Q: The target is a zinc-dependent protease from Verrucomicrobiota, possibly just one domain of it.

Target sequence: MPARPSFEKLHALARAEVEATLADLPPDLREKARALPVTYEPCPTPEMVDDHIAPDTLGLFCGEALNDPPSLHPIPNQILLFLEPLWDFAGSDEEIYLDEIHTTYLHELGHYFGLDEDDLAERDLD

Starting binder: GKFMNDKEFLVYQKANRTIQMAYKKYGDEFSEELRKAVERAFEITKKWKKNFGVAPEEDVEEFYEIFGKVLAFLAEKDPEAYRRAVEDLAQ

Predicted complex (target, then binder):
């Protein structure tokens, strides 16, 4: 069995892909997305698993969407990407891993933006 | 179109991974019609990603029709890969 790449390598690949994804966004969405930190973890923490986050979870948006009312117990807004689950999901294929980083990041951004059809139709993201 | 909820997104992720793996392993063995269908699926997913998973209903339907054709190909060419893809979706 081939060994999984080091966390440093998985992280460097993921960071580059997230930056490329950001660069392709329309400027107003890019500015908002850059304000939202991305945290790269090997996998969900034991505390997250105890809180019923699946250990093979690929990504997670934490916090409040842009249009949601503020929480009484605010947590830092961020996107978490879980790189070992993402690599395993990709079947140890780097191209599929990068595509899944791109896809998962955009999905979690969608949660942050609180997007629906009307918002995206206005933005022409082609 | 509509934003994919987390359940729909997971189904999409699994289907797309299956198409990508089939293309990488067996793309040279695809019929002309299957190759064109898979290339169309890649165009659909490219637009979905740019739109945060929002797509016209007809594109979503077309994507899963193509996925079905890829599964049919795998059922004949690589039954183990077919079985894994089906079991993965059942979770």
């Amino acid at each position: 069995m081939p060994a999984r790449p080091s966390f440093e390598k998985l992280h460097a690949l993921a960071r580059a892909e997230v930056e490329a994804t950001l660069a392709d966004l329309p400027p107003d969405l890019r500015e908002k997305a850059r304000a939202l930190p991305v945290t790269y973890e090997p996998c969900p923490t034991p505390e997250m698993v105890d809180d019923h986050i699946a250990p093979d979870t690929l990504g997670l948006f934490c916090g409040e969407a842009l249009n949601d009312p503020p929480s009484l117990h605010p947590i830092p807004n961020q996107i978490l990407l879980f790189l070992e689950p993402l690599w395993d999901f990709a079947g140890s294929d780097e191209e599929i891993y990068l595509d899944e980083i791109h896809t998962t990041y955009l999905h979690e951004l969608g949660h942050y933006f609180g997007l629906d059809e009307d918002d995206l139709a206005e933005r022409d993201l082609d | 179109g509509k934003f994919m909820n987390d359940k729909e997104f997971l189904v999409y992720q699994k289907a797309n991974r299956t198409i990508q793996m089939a293309y990488k392993k067996y793309g040279d063995e695809f019929s002309e019609e299957l190759r064109k269908a898979v290339e169309r699926a890649f165009e659909i997913t490219k637009k979905w990603k740019k739109n945060f998973g929002v797509a016209p209903e007809e594109d979503v339907e077309e994507f899963y029709e193509i996925f079905g054709k890829v599964l049919a190909f795998l059922a004949e060419k690589d039954p183990e890969a077919y079985r894994r893809a089906v079991e993965d979706l059942a979770q």

How does this minibinder sit on the protease?

A: Its first helix lies along the target's helices. Binder Asp6 hydrogen-bonds to target His107 and His111, and binder Phe9, Gln13, Gln20 and Lys24 continue across a surface that includes the acidic Glu100, Asp99 and Asp93. Binder Phe3 rests near the same histidines, while Phe52, in the loop after the second helix, reaches into a leucine-rich pocket. All structures and effects described here come from a computational model, so they are plausible predictions that no measurement has verified. Each variant is compared with the parent, the best design up to that point.

Q: What happens when binder Lys49, in the second helix, changes to Glu?

A: Predicted binding is about the same, so the parent stays. Lys49 forms a salt bridge with target Asp99 and leans against His102. Glu49 puts a like charge beside Asp99, but keeps the His102 contact and hydrogen-bonds to target His102 and Thr103. Those bonds may offset the lost salt bridge.

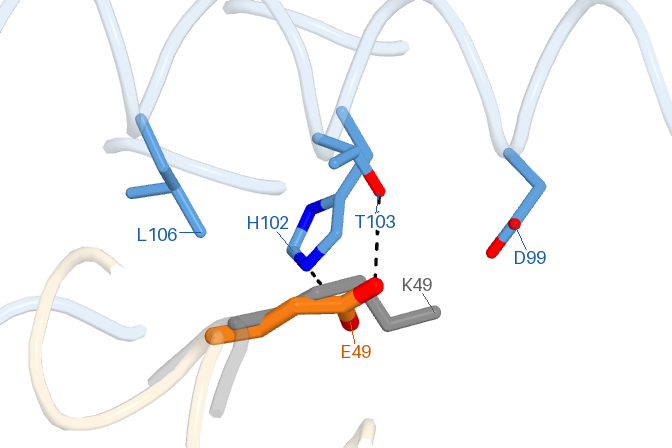
Lys49 to Glu near target Asp99, His102 and Thr103, with the old side chain gray, the new one orange and target residues blue. The close-ups each come from a single predicted structure, whose polar contacts are dashed; some don't hold up in repeat predictions, and the text doesn't count them.

Q: And binder Lys36 to Glu, earlier in that helix?

A: It is expected to make little difference and is not kept. Neither side chain has a lasting contact with the target, which probably explains why the charge can be reversed.

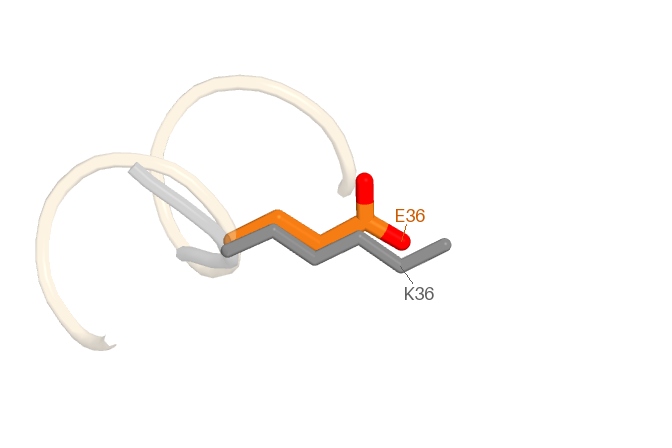
Lys36 to Glu, with no target residue close enough to be drawn.

Q: What about binder Phe9 to Pro, in the first helix?

A: This is predicted to weaken binding greatly. The parent's ring lies against target Thr103, Thr104 and His107, whereas the variant cannot be placed reliably on the target. Proline removes that broad surface and, lacking a backbone NH, may also disturb the helix.

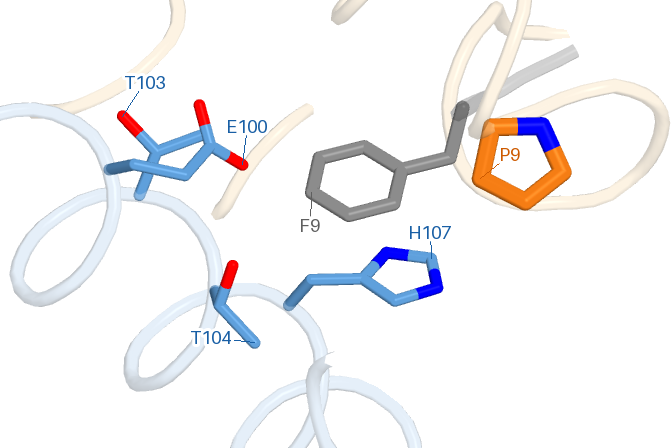
Phe9 to Pro, overlaid on the parent's pose, with target Thr103, Thr104 and His107.

Q: How does Phe9 to Asp fare?

A: It is expected to hurt badly, and the model finds no convincing bound arrangement. A short, charged side chain is probably a poor way to cover the threonines and histidine beneath the ring.

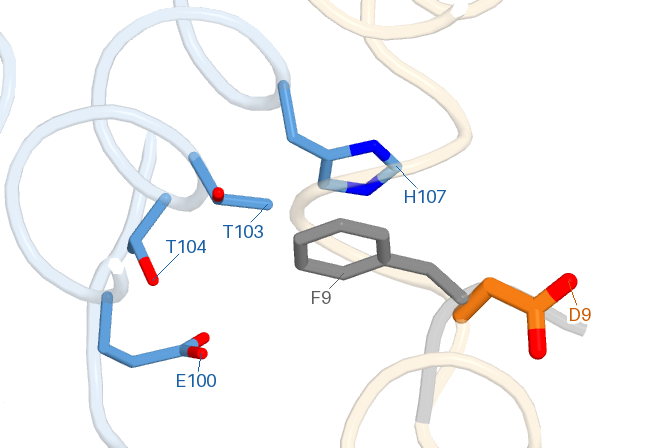
Phe9 to Asp, overlaid on the parent's pose, with target Glu100, Thr103, Thr104 and His107.

Q: And Phe9 to Tyr?

A: The variant is predicted to bind far more weakly, again with an uncertain placement. Tyrosine keeps the ring and adds only a hydroxyl, so the site may lack either room or a hydrogen-bond partner for it. Phe9 stays.

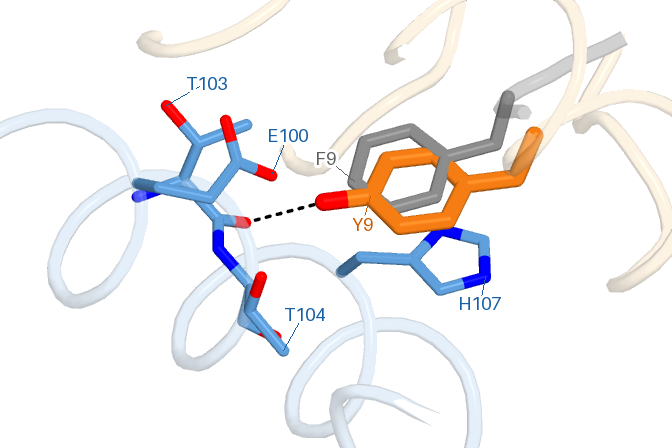
Phe9 to Tyr, with target Glu100, Thr103, Thr104 and His107.

Q: What does binder Asn51 to Gly do, at the end of the second helix?

A: It is predicted to strengthen binding, and this variant becomes the parent. Asn51 only grazes target Leu120, Leu125 and Asp126, and Gly51 just brushes the two leucines. Binder Lys49 also loses its contact with target His102. The contacts do not explain the gain, but glycine's small size and backbone freedom may ease the turn into the Phe52 loop.

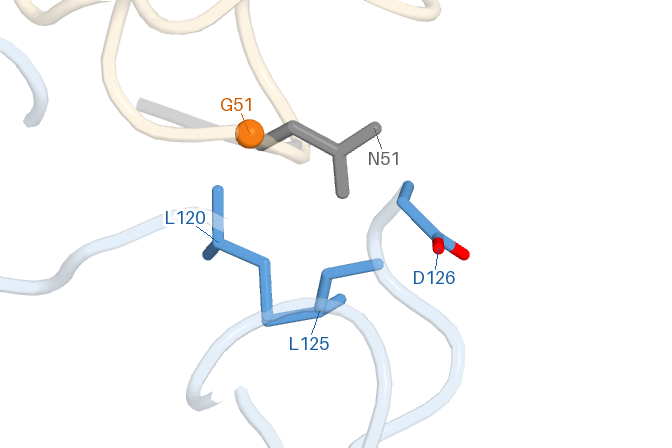
Asn51 to Gly, with target Leu120, Leu125 and Asp126.

Q: What follows from binder Phe3 to Leu, near the N-terminus?

A: The edit is predicted to diminish binding sharply and is dropped. Phe3 covers target His107, Gly110 and His111, while leucine reaches only the last two. Elsewhere, binder Lys49 regains target His102, but Lys24 loses target Ile96 and Phe52 loses target Gly110. A flat ring seems better suited to spanning the histidines.

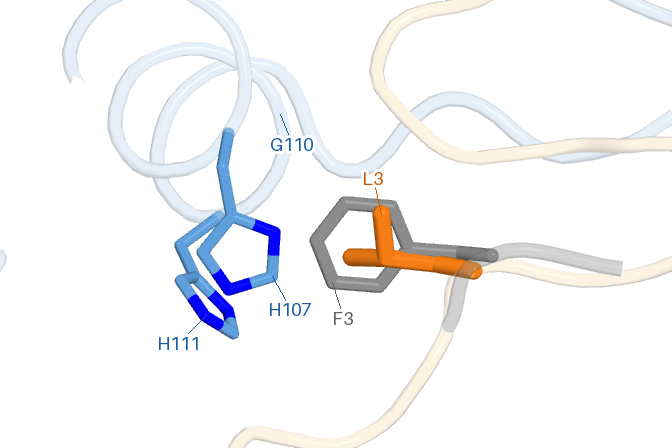
Phe3 to Leu, with target His107, Gly110 and His111.

Q: And binder Val54 to Thr, in the loop after the second helix?

A: It is expected to hurt, so valine remains. Val54 touches target Glu117 and Leu120, and threonine retains only Leu120, although binder Lys49 recovers target His102. The two side chains are similar in shape, which suggests that a methyl suits this spot better than a hydroxyl.

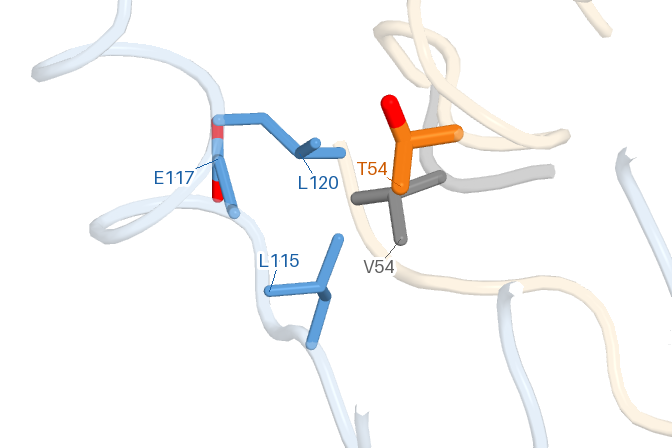
Val54 to Thr, with target Leu115, Glu117 and Leu120.

Q: What about binder Gln13 to Val, in the first helix?

A: This is predicted to weaken binding severely. Gln13 rests against target Phe89 and hydrogen-bonds to Glu100 and Thr104. With valine, no dependable binding geometry emerges, plausibly because it is shorter and its side chain cannot form those bonds.

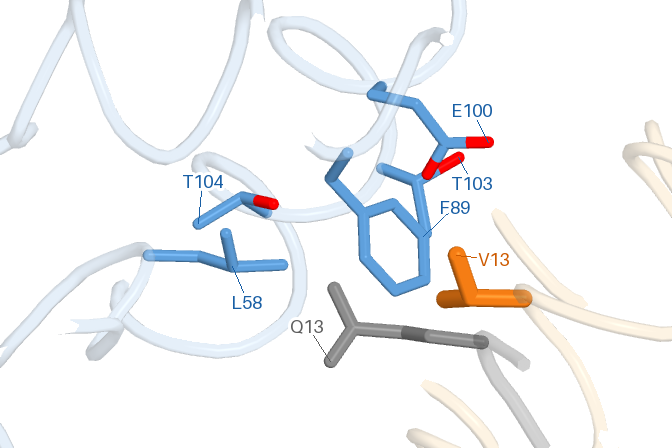
Gln13 to Val, with target Phe89, Glu100 and Thr104.

Q: How does binder Gly51 to Val turn out?

A: The variant is predicted to bind much more weakly, and glycine stays. Valine still only skims the target, at Leu120 and Asp124 instead of Leu120 and Leu125. Binder Lys24 loses its close fit with target Asp93 and Ile96, and Phe52 loses target Gly110. A beta-branched residue may strain the turn and shift the binder, consistent with the predicted order of glycine, then asparagine, then valine.

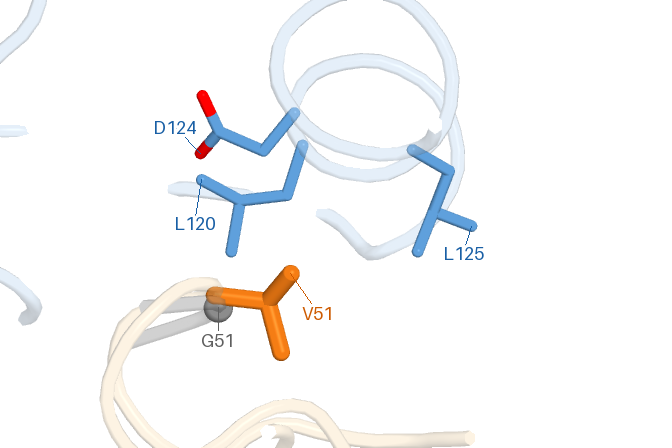
Gly51 to Val, with target Leu120, Asp124 and Leu125.

Q: And binder Asp6 to Thr, at the start of the first helix?

A: It is expected to hurt a great deal, leaving the binder's position unresolved. Asp6 hydrogen-bonds to target His107 and His111. Threonine's lone hydroxyl is probably unable to replace a carboxylate that can engage both rings.

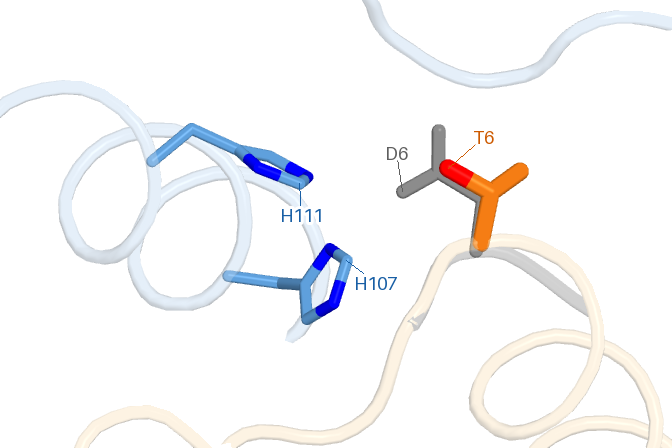
Asp6 to Thr, with target His107 and His111.

Q: What happens with binder Gln13 to Leu?

A: It is predicted to diminish binding greatly. Leucine keeps target Phe89 and adds Thr103, but the hydrogen bonds to Glu100 and Thr104 vanish. Binder Asp6 now lies near the like charge of target Glu108, and binder Lys24 loses its fit against target Asp93 and Ile96, while Lys49 picks up target Thr103. Nonpolar contact apparently cannot substitute for glutamine's amide.

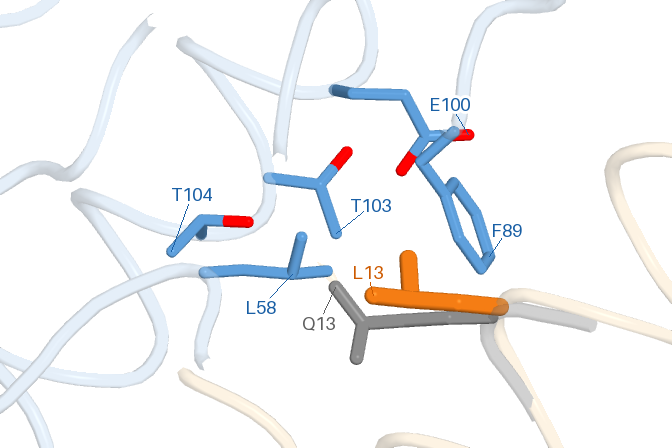
Gln13 to Leu, with target Phe89, Glu100, Thr103 and Thr104.

Q: What about binder Phe52 to Tyr?

A: Much weaker binding is predicted, so Phe52 is retained. Phenylalanine nestles among target Leu25, Leu29, Leu106, Leu109, Gly110, Phe113 and Leu115. Tyrosine keeps the first three and meets Pro26, but loses the rest. Binder Lys24 also loses target Ile96, while Lys49 regains target His102. Burying a hydroxyl in such an oily pocket is costly, which probably displaces the ring.

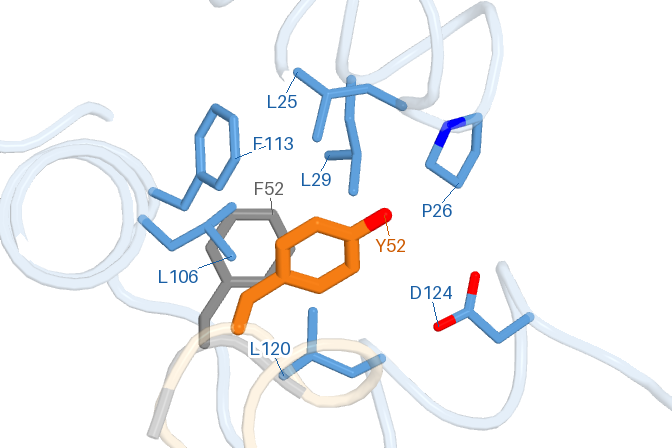
Phe52 to Tyr, with target Leu25, Pro26, Leu29, Leu106 and Phe113.

Q: And binder Phe9 to Leu?

A: This is expected to hurt heavily, and the model cannot settle on a bound position. Leucine is hydrophobic but lacks the flat face that meets target Thr103, Thr104 and His107. Together with proline, aspartate and tyrosine, it suggests that the site wants phenylalanine's particular shape and nonpolar edge.

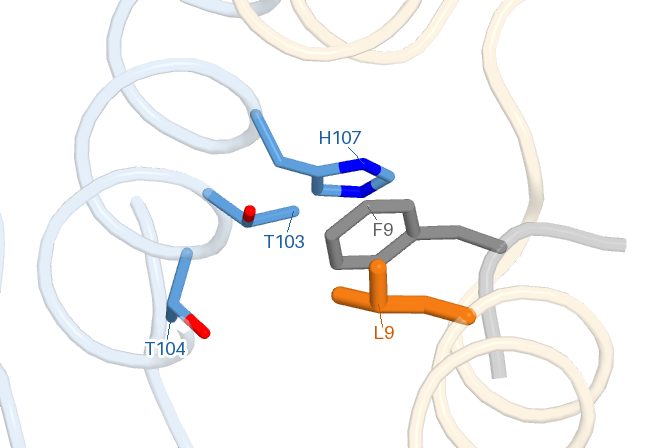
Phe9 to Leu, with target Thr103, Thr104 and His107.

Q: What does binder Thr45 to Ser do, in the second helix?

A: It is predicted to boost binding, and the variant becomes the parent. Neither residue touches the target consistently, although nearby binder Lys49 gains contact with target Thr103. Removing a methyl may let the helix settle differently, but the contacts leave the cause unclear.

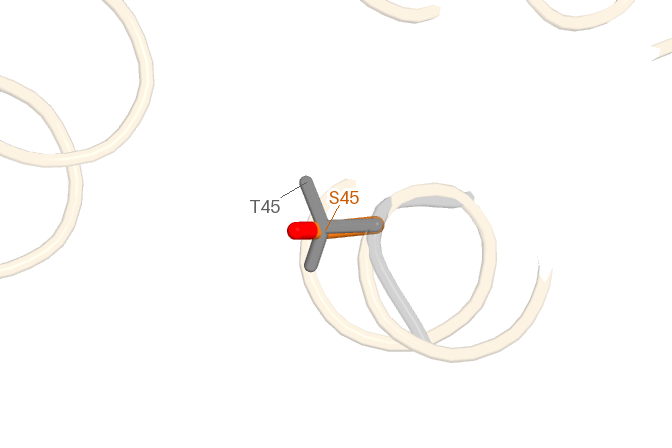
Thr45 to Ser, with no target residue close enough to be drawn.

Q: And binder Gly53 to Phe, in the loop?

A: The variant is predicted to bind far more tightly and takes over as parent. Gly53 has no stable contact with the target, whereas the new ring lies against target Thr103 and His107. Binder Lys49 trades target Thr103 for Leu106. The ring probably fills unused space, extending the aromatic cover that binder Phe3 and Phe9 give this target helix.

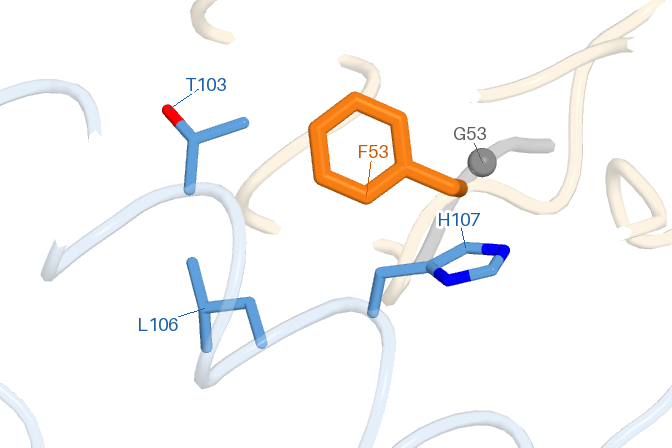
Gly53 to Phe, with target Thr103, Leu106 and His107.

Q: How about binder Gln20 to Glu, in the first helix?

A: It is predicted to weaken binding drastically and is discarded. Gln20 lies against target Ile96 and hydrogen-bonds to Asp99, while the variant has no trustworthy placement. Glutamate likely hurts by replacing a hydrogen-bond donor with a negative charge facing Asp99. Glu49 is tolerated near the same aspartate, perhaps because it finds other partners.

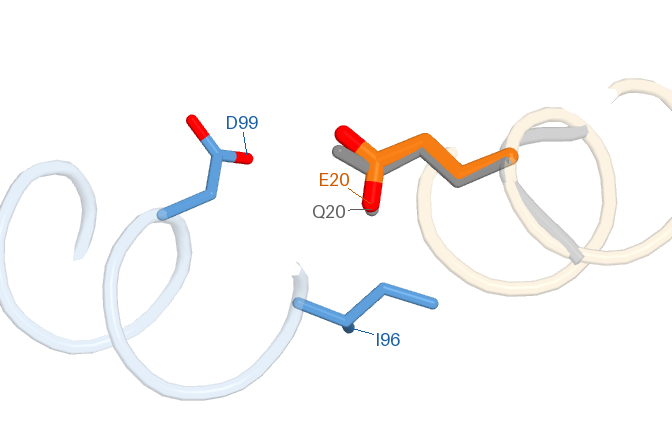
Gln20 to Glu, overlaid on the parent's pose, with target Ile96 and Asp99.

Q: And binder Gln13 to Ile?

A: It is expected to hurt greatly, with no clear bound arrangement, so the parent stands. Here Gln13 touches target Phe89 and Glu100 and hydrogen-bonds to Glu100 and Thr104. Like valine and leucine, isoleucine cannot supply those bonds, the likeliest shared cause.

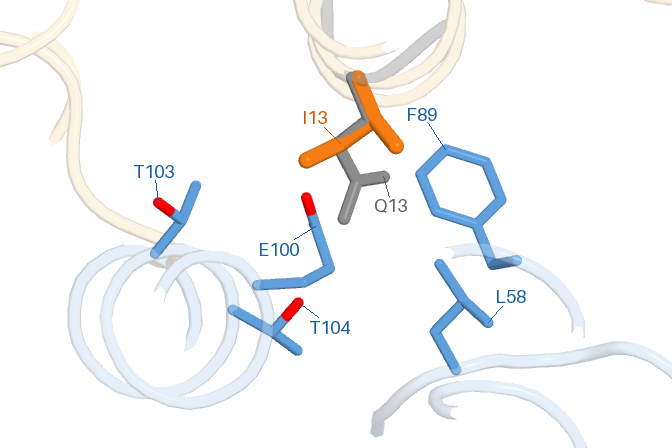
Gln13 to Ile, overlaid on the parent's pose, with target Phe89, Glu100 and Thr104.

Q: Which design comes out best overall?

A: The one combining Asn51 to Gly, Thr45 to Ser and Gly53 to Phe. It is predicted to bind far more tightly than the starting design, and its interface is modelled with confidence.

Final binder: GKFMNDKEFLVYQKANRTIQMAYKKYGDEFSEELRKAVERAFEISKKWKKGFFVAPEEDVEEFYEIFGKVLAFLAEKDPEAYRRAVEDLAQ

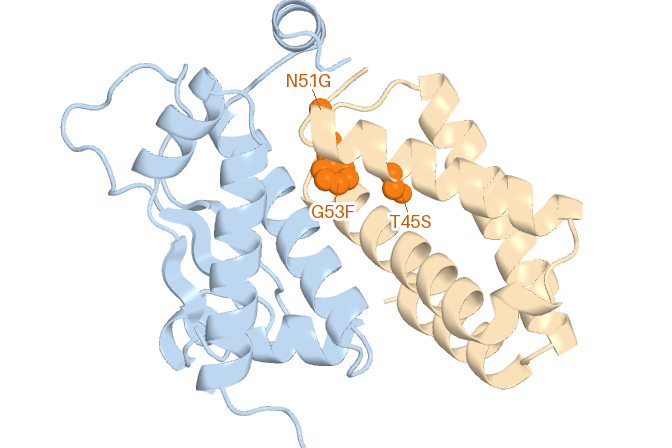
The final complex, with the target pale blue, the binder pale orange and the side chains that differ from the start as orange spheres.

Q: What does this target want from a binder?

A: The predictions favor phenylalanine at binder positions 3, 9 and 53, around target His107, and at 52, inside the leucine-rich pocket. They also favor well-matched polar groups: Asp6 by the target histidines, Gln13 bonding to target Glu100 and Thr104, and Gln20 bonding to target Asp99. Around the binder's loop, they prefer small residues in Ser45 and Gly51, and a nonpolar Val54 against target Leu120. Charge reversal appears tolerable at binder positions 36 and 49.

They argue against adding a hydroxyl at binder positions 9, 52 or 54, exchanging the rings at 3 or 9 for leucine, and putting proline or aspartate at 9. They likewise disfavor threonine at 6, an aliphatic side chain at 13, a negative charge at 20 and a beta-branched residue at 51.